A binder for this site on the Bacillota DNA repair protein RadC faces a chemically mixed surface. Acidic and basic side chains lie among hydrophobic ones, and helices and loops expose backbone groups that need hydrogen-bond partners once water is displaced. The binder here is an antibody Fv.

Target sequence: MQNIDIVKVVMVREESLKTERFAIRSSRDADFVARRYLEGADREHFIVMMLDTKRVVNAIHTASIGSLDATIVHPREVYKAAILANASAIICAHNHPSGDHRPSEEDRQVTKRLVEAGLILGIDMLDHLVIGESDYTSLRSEGYM

Starting Fv: VH: QVQLQESGPGLVKPSETLSLTCTVSGFSVSDNQNHWVRQAPGKGLEWLGVIIYLSVTTYNTPFTSRLTISVDTSKNQFSLKLSSVTAADTAVYYCARLEPPANWHWGQGTLVTVSS VL: EIVLTQSPDFQSVTPKEKVTITCRASQSVKKSLHWYQQKPDQSPKLLIKHASELLSGIPSRFSGSGSGTDFTLTINSLEAEDAATYYCQQTRLDILTFGQGTKLEIK

In silico complex, binder last:
Amino acid sequence: MQNIDIVKVVMVREESLKTERFAIRSSRDADFVARRYLEGADREHFIVMMLDTKRVVNAIHTASIGSLDATIVHPREVYKAAILANASAIICAHNHPSGDHRPSEEDRQVTKRLVEAGLILGIDMLDHLVIGESDYTSLRSEGYM
Amino acid sequence: QVQLQESGPGLVKPSETLSLTCTVSGFSVSDNQNHWVRQAPGKGLEWLGVIIYLSVTTYNTPFTSRLTISVDTSKNQFSLKLSSVTAADTAVYYCARLEPPANWHWGQGTLVTVSS
Amino acid sequence: EIVLTQSPDFQSVTPKEKVTITCRASQSVKKSLHWYQQKPDQSPKLLIKHASELLSGIPSRFSGSGSGTDFTLTINSLEAEDAATYYCQQTRLDILTFGQGTKLEIK
Repeated sequence: MQNIDIVKVVMVREESLKTERFAIRSSRDADFVARRYLEGADREHFIVMMLDTKRVVNAIHTASIGSLDATIVHPREVYKAAILANASAIICAHNHPSGDHRPSEEDRQVTKRLVEAGLILGIDMLDHLVIGESDYTSLRSEGYM
Repeated sequence: QVQLQESGPGLVKPSETLSLTCTVSGFSVSDNQNHWVRQAPGKGLEWLGVIIYLSVTTYNTPFTSRLTISVDTSKNQFSLKLSSVTAADTAVYYCARLEPPANWHWGQGTLVTVSS
Repeated sequence: EIVLTQSPDFQSVTPKEKVTITCRASQSVKKSLHWYQQKPDQSPKLLIKHASELLSGIPSRFSGSGSGTDFTLTINSLEAEDAATYYCQQTRLDILTFGQGTKLEIK
């Protein structure tokens, strides 16, 4: 005798980030929001910022905590949140504990996979930021995506 | 092999809309970054803007009110529309495509003259 | 907006000589600076990306250096075919900009 569960899928608000509502128009704007969210982080976080059709960030999700070099960020974990949030687009970001904002080869490979998945899902991946101590790198503007 | 070809009218009257199309062959127009760059006669290169995938655009500041870049996936094309043109918009217009990692492909350019 | 200022605007050079072109950015672009060559009636051609990475098929006489705000393109032994206009370009921010160009002519 087997039970087959009947499930419901919901998104639950964990907490809120207080900020002025504005549209993301540049990688600098995205860096501002990502830094606010990552403030005080003591280890590597990979985050997903979910944007509406007006480029306003309506939700942020931490998809992975821990060394990014040792942890492969999978598209299903990134886009699961984006789908549930009804995002039009996403911007991803992660920090390095060293404060260095140079993208690694693993960062570039993860980015390629996420871009490809976004094309299939109809949720554009606009950028991937590597957040350093005082500056950042946009993989989009550097031509890695 | 990726190839880009600009097409459109070579002459546009002042106050009208300049409209150009870039036809991409070899790859899907929706996969990468598609750029427009222009060069006025005897002048340097001026970046106009980019469309990423289907609808994500960034325009150079002087053009934000006049420039529209769009994609037509059925024809594998991306387009530029520049409204309210003046003689200052006379230039060779290039389409260019960024294919990661940092592989650029340029069209041959098309001269557009704005004149009565 | 990041303004790129090249120097010189124009240079007449003798074949086999070393040529140096500089590009100065109004604010740091880290290594996000690239060099293009444009010959008359041709599209721009990327020579060097990220300040110093020479693209495949570009002669080894071309080299680039610099970081932050000051960048240099060097042609170590100029050949006649190198007569062209050279542009620097930055990609540090979302709006891309080009330098004003440096025209090299053969004496």

All structures and effects described here are predictions from a structural model, plausible but untested by experiment. Antibody residues carry the prefix H: for the heavy chain or L: for the light chain and are numbered sequentially along each chain. Target residues have no prefix. Each step is compared with the parent, the best design up to that point.

## Step 1: CDR-H1 and CDR-L3

The substitutions are H:D31L/L:L93Y/L:D94S. H:D31 only grazes L119, and L:L93 lies loosely against R28, Y136 and S141. L:D94 contacts S26 and hydrogen-bonds to S27, close to the like charge of D127.

The combination is predicted to be deleterious, and the parent stays. No reliable bound structure emerges, so the loss cannot be traced to any one residue.

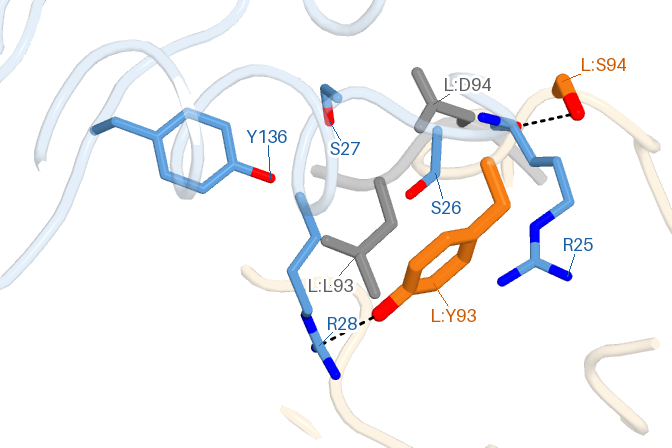
L:D94S and L:L93Y near S26, S27, R28 and Y136, with old side chains gray, new ones orange and target residues blue. In every panel, a dashed line is a polar contact in that particular model; the text goes by what most predictions agree on, which may be fewer bonds.

## Step 2: A proline in CDR-H3

H:P101N replaces a proline that makes only glancing contact with G143.

The result is a predicted gain, and this variant becomes the parent. The Fv shifts on the target, and the backbone of H:N101 hydrogen-bonds to Y144 and to the backbone of E142. H:A102 switches its backbone partner from G143 to E142, while L:K30 loses a salt bridge to D135. Proline lacks an amide hydrogen and restricts the loop, so the benefit probably comes from freeing the main chain.

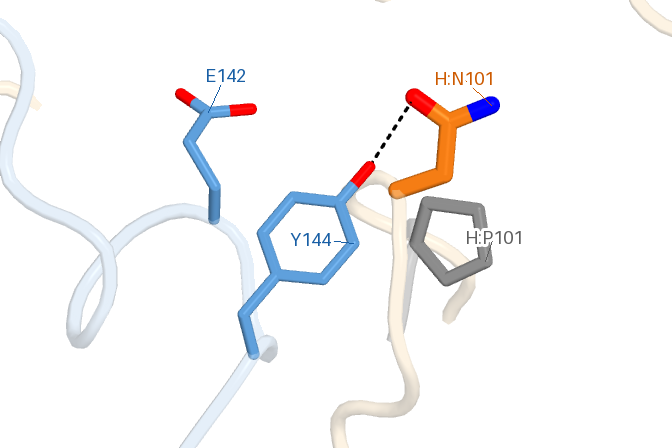
H:P101N beside E142 and Y144, with the old binder superimposed on the new pose.

## Step 3: Two added charges

In H:S55R/L:L93D, the CDR-H2 serine scarcely reaches D124, and the CDR-L3 leucine rests against R28.

The pair is predicted to boost binding, and both substitutions are carried forward. H:R55 lies against L119 and forms a salt bridge with D124. L:D93 merely brushes S26, but its neighbor L:D94 gains a salt bridge to R140. Either new ion pair could contribute.

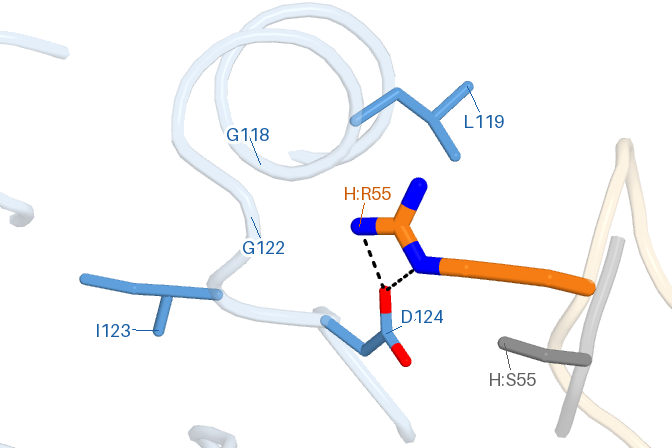
H:S55R with L119, G122 and D124.

## Step 4: A tyrosine in CDR-H2

H:Y53N exchanges a ring that contacts V115, L119 and M145 for a small amide.

This is predicted to be beneficial and is retained. H:N53 keeps only the V115 contact, while the backbone of L:R92 regains a hydrogen bond to S27 that was lost in step 3. The reduced local packing does not explain the gain, though a smaller residue may let the Fv settle more comfortably.

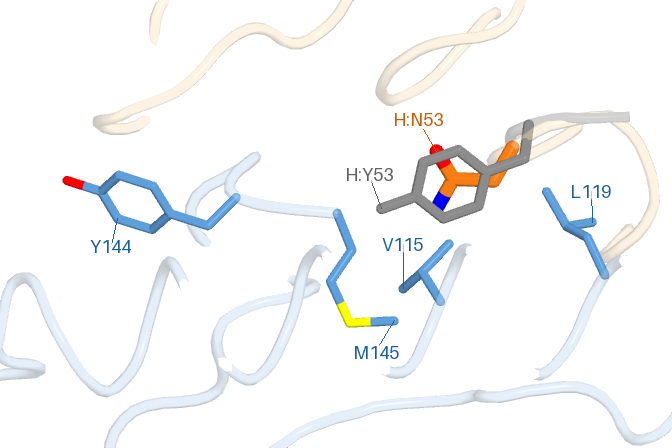
H:Y53N with V115, L119 and M145.

## Step 5: Side-chain size in three loops

H:L98A/L:S32W/L:D93I alters a CDR-H3 leucine resting on G143, a CDR-L1 serine with no persistent contact, and the aspartate near S26.

A large predicted loss follows, and the variant is set aside. The model cannot place it with confidence. Crowding by tryptophan and lost leucine packing are both possible causes, but neither is isolated.

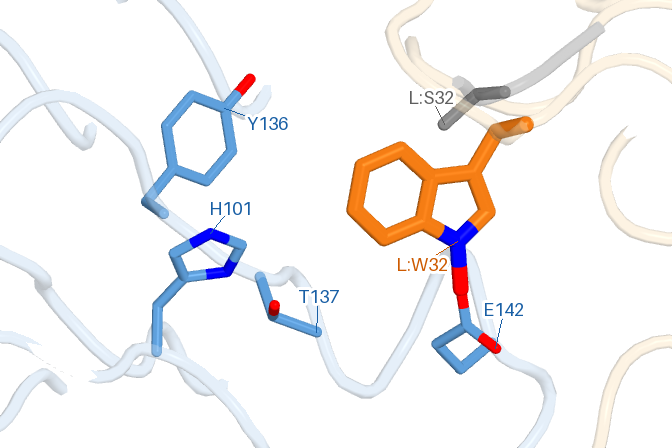
L:S32W with target residues H101, Y136, T137 and E142.

## Step 6: An aromatic ring in CDR-L3

L:D94F removes the aspartate that pairs with R140.

The substitution is predicted to be neutral, leaving the parent unchanged. The ring spreads across R25, S26, S27, D127 and R140. This broader packing appears to offset the loss of both the salt bridge and the bond from L:R92 to S27.

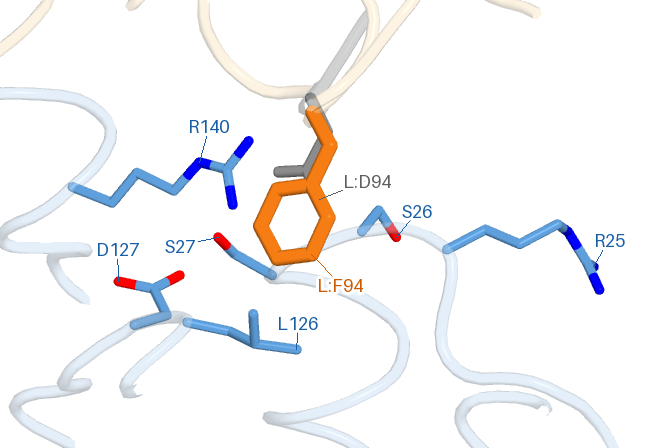
L:D94F among R25, S26, S27, D127 and R140.

## Step 7: An amide in CDR-L1

L:S32N lengthens the serine that has no regular partner on the target.

Predicted binding is essentially unchanged, so the parent keeps its serine. L:N32 reaches E142 and forms a hydrogen bond, which may do little more than repay the cost of removing water from both groups.

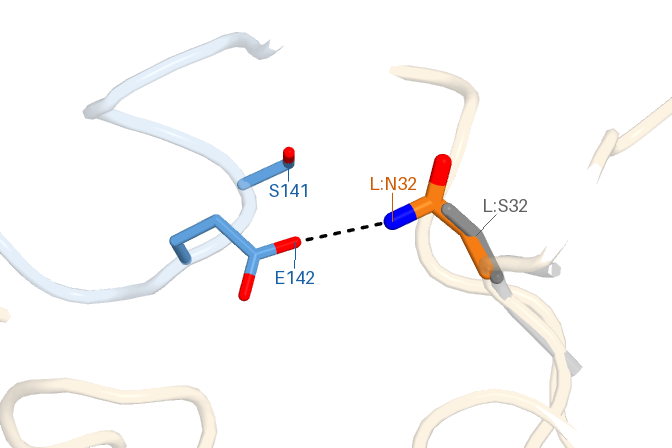
L:S32N beside S141 and E142.

## Step 8: The partners of R140

H:T58Y/L:D94Q changes two residues that engage R140, the CDR-H2 threonine by a hydrogen bond and the aspartate by a salt bridge.

Together they are predicted to be neutral, and neither is adopted. H:Y58 only skims target R55, L126 and R140. L:Q94 contacts S26 and hydrogen-bonds to the backbone of R25 and S27, which perhaps compensates for the bonds given up.

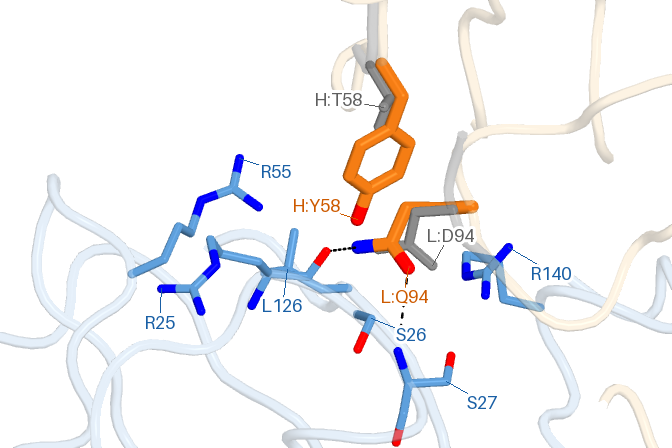
H:T58Y and L:D94Q with target residues R25, S27, R55 and R140.

## Step 9: Moving a charge within CDR-L3

In the parent, the backbone of L:T91 hydrogen-bonds to S141, and L:D94 pairs with R140. L:T91E/L:D94I replaces both.

This is predicted to diminish binding sharply, and the parent stands. L:E91 loses the S141 bond, L:I94 touches R140 without pairing its charge, and H:T58 also loses its bond to R140. Since L:D94 gives way to phenylalanine or glutamine without a net penalty, suspicion falls on the glutamate, although the branched isoleucine may share the blame.

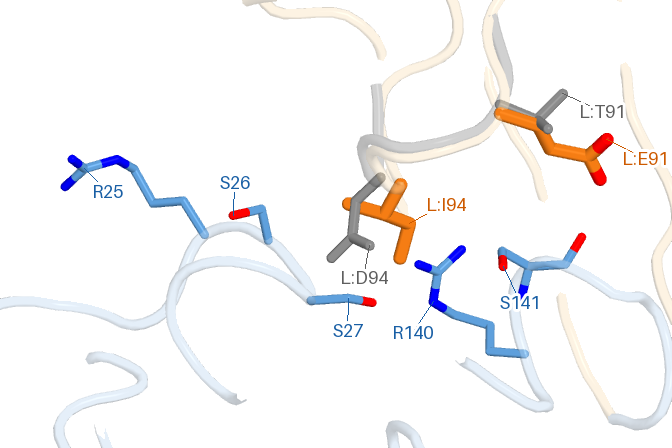
L:T91E and L:D94I with S26, S27, R140 and S141.

## Step 10: Two shorter side chains

H:R55G/L:D93S removes the arginine that spans L119 and D124, along with the aspartate at the edge of S26.

The predicted loss is large, so both parent residues remain. Glycine forms no salt bridge and hardly meets L119, H:V56 loses contact with L126, and L:S93 finds no lasting partner. Because L:D93 makes so little contact, the heavy-chain change is the likelier cause, perhaps compounded by a more flexible loop.

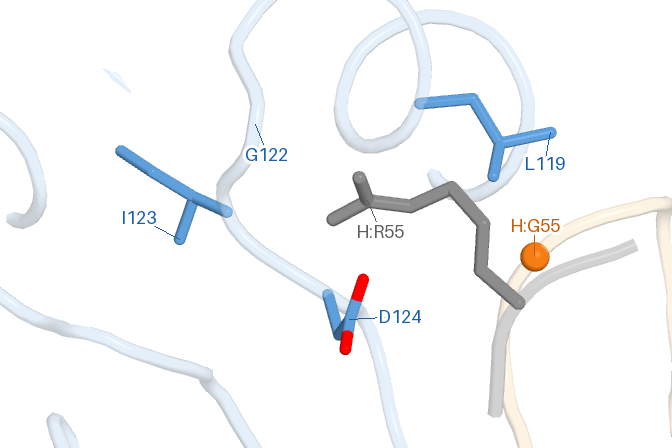
H:R55G with L119, G122 and D124.

## Step 11: Neighbors in CDR-H3

H:N101D/H:A102Y changes two residues whose backbones hydrogen-bond to the backbone of E142.

Neither a gain nor a loss is predicted, and the parent is kept. Both bonds survive. Elsewhere, H:P100 gains contact with G143 and L:K30 bonds to the S134 backbone, while L:R92 loses hydrogen bonds to S27 and Y136. Recognition through the main chain probably explains why such different side chains are accepted.

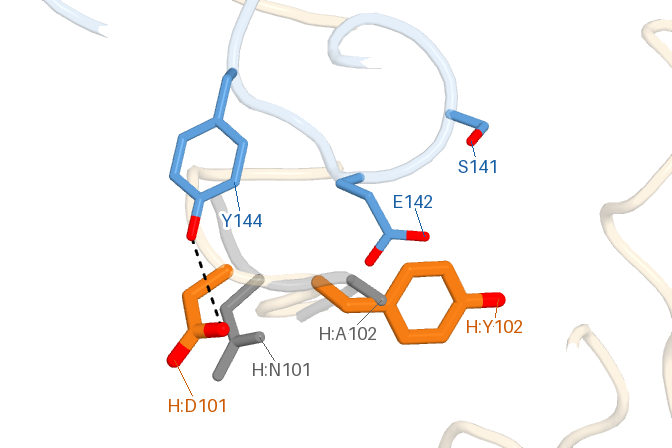
H:N101D and H:A102Y beside S141, E142 and Y144.

## Step 12: An acid in CDR-H2

H:I52E/L:D93Q replaces an isoleucine lying against R140 and the aspartate that grazes S26.

The pair is predicted to be strongly deleterious and is dropped. H:E52 does form a salt bridge with R140, and H:N53 gains a bond to the M125 backbone. However, H:T58 loses its bond to R140, and H:Q33 its bond to the M145 backbone. A carboxylate here may be costly to desolvate and may disturb its neighbors, though the glutamine's role is not tested separately.

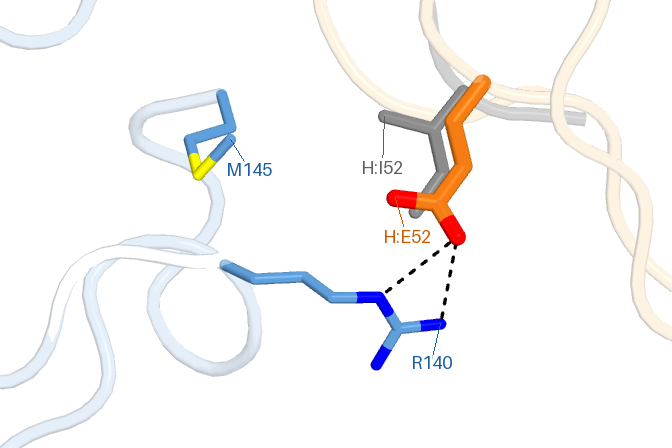
H:I52E with R140 and M145.

## Step 13: A glycine and two tryptophans

H:N53G/H:R55W/L:R92W affects both chains. H:N53 touches V115, and H:R55 engages L119 and D124. L:R92 forms a salt bridge with D135, packs against and hydrogen-bonds to Y136, and bonds to S27 through its backbone.

The outcome is a large predicted loss, and nothing is carried forward. With no dependable bound structure, the cause is uncertain, but tryptophan cannot replace either arginine's ion pair.

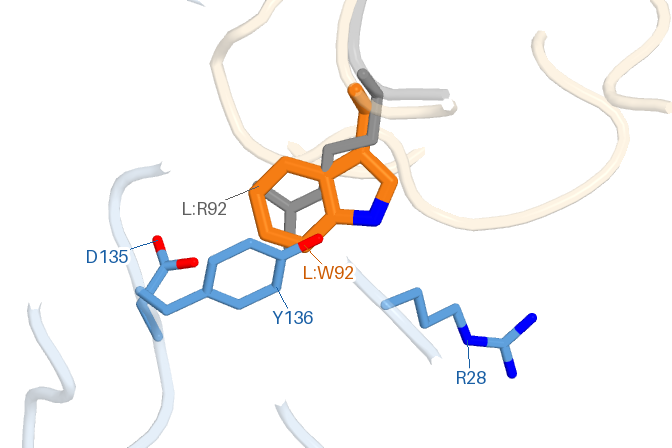
L:R92W with R28, D135 and Y136.

## Step 14: Less polar side chains

H:N53L/H:N101F/L:R92Y replaces the asparagine on V115, the asparagine bonded to the E142 backbone, and the arginine that engages D135 and Y136.

These substitutions are predicted to diminish binding greatly, and the parent stays. H:L53 contacts V115 and M145, and L:Y92 contacts R28 and Y136, keeping a hydrogen bond to the latter. Yet H:F101 loses the E142 backbone bond, and the arginine's salt bridge disappears, although L:K30 now pairs with D135. H:Q33, H:V56 and H:T58 also lose contacts. The added nonpolar surface seems a poor exchange for this disruption.

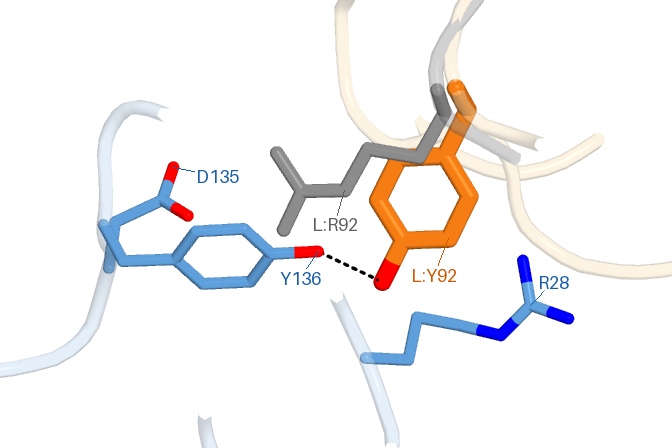
L:R92Y with R28, D135 and Y136.

## Step 15: An acid, an amide and a ring

H:T58D/L:S32N/L:D94F changes the threonine hydrogen-bonded to R140, the unengaged CDR-L1 serine, and the aspartate paired with R140.

The combination is predicted to be beneficial, and all three are kept. H:D58 forms salt bridges with target R55 and R140, and the H:T57 backbone also bonds to target R55. L:N32 hydrogen-bonds to E142, and L:F94 covers R25, S26, D127 and R140, while L:R92 loses its bond to S27. Each light-chain substitution is predicted to be neutral alone, which points to H:T58D or to cooperation among the three. Plausibly, the heavy chain takes over charge pairing with R140, so the ring adds packing without leaving that arginine unpaired.

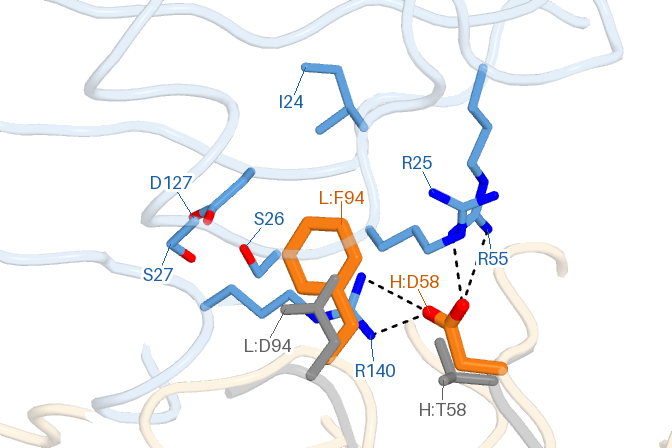
H:T58D and L:D94F with target residues R25, S26, R55, D127 and R140.

## What the predictions favor

The best design is that of step 15, with a large predicted gain over the start and a confidently modelled interface. It carries H:Y53N/H:S55R/H:T58D/H:P101N/L:S32N/L:L93D/L:D94F.

Its sequence: VH: QVQLQESGPGLVKPSETLSLTCTVSGFSVSDNQNHWVRQAPGKGLEWLGVIINLRVTDYNTPFTSRLTISVDTSKNQFSLKLSSVTAADTAVYYCARLEPNANWHWGQGTLVTVSS VL: EIVLTQSPDFQSVTPKEKVTITCRASQSVKKNLHWYQQKPDQSPKLLIKHASELLSGIPSRFSGSGSGTDFTLTINSLEAEDAATYYCQQTRDFILTFGQGTKLEIK

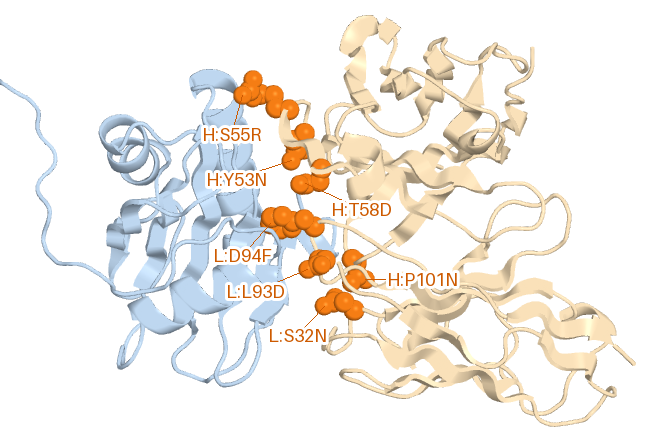
The whole complex, with the target pale blue, the binder pale orange and side chains that differ from the start as orange spheres.

The predictions favor complementary charges in particular places: H:R55 against D124, L:R92 against D135, and H:D58 against target R55 and R140. Nonpolar residues pack around these pairs, with H:I52 and L:F94 on R140 and H:V56 on L126.

The target's C-terminal segment is held largely by hydrogen bonds, from the side chains of H:N32, H:Q33, L:N32 and L:H50 and the backbones of L:T91, H:N101 and H:A102, with packing from H:L98 and H:P100. Asparagine is preferred to proline at H:101, where aspartate also appears acceptable, and to tyrosine at H:53. Positions L:94 and H:102 accept varied side chains.

The changes to avoid, all inferred from combined substitutions, are removing the arginine at H:55 or L:92, placing glutamate at H:52 or L:91, and putting a large aromatic residue at L:32 or H:101. Overall, the predictions favor new salt bridges and packing where the hydrogen bonds to the target's C-terminal backbone stay intact.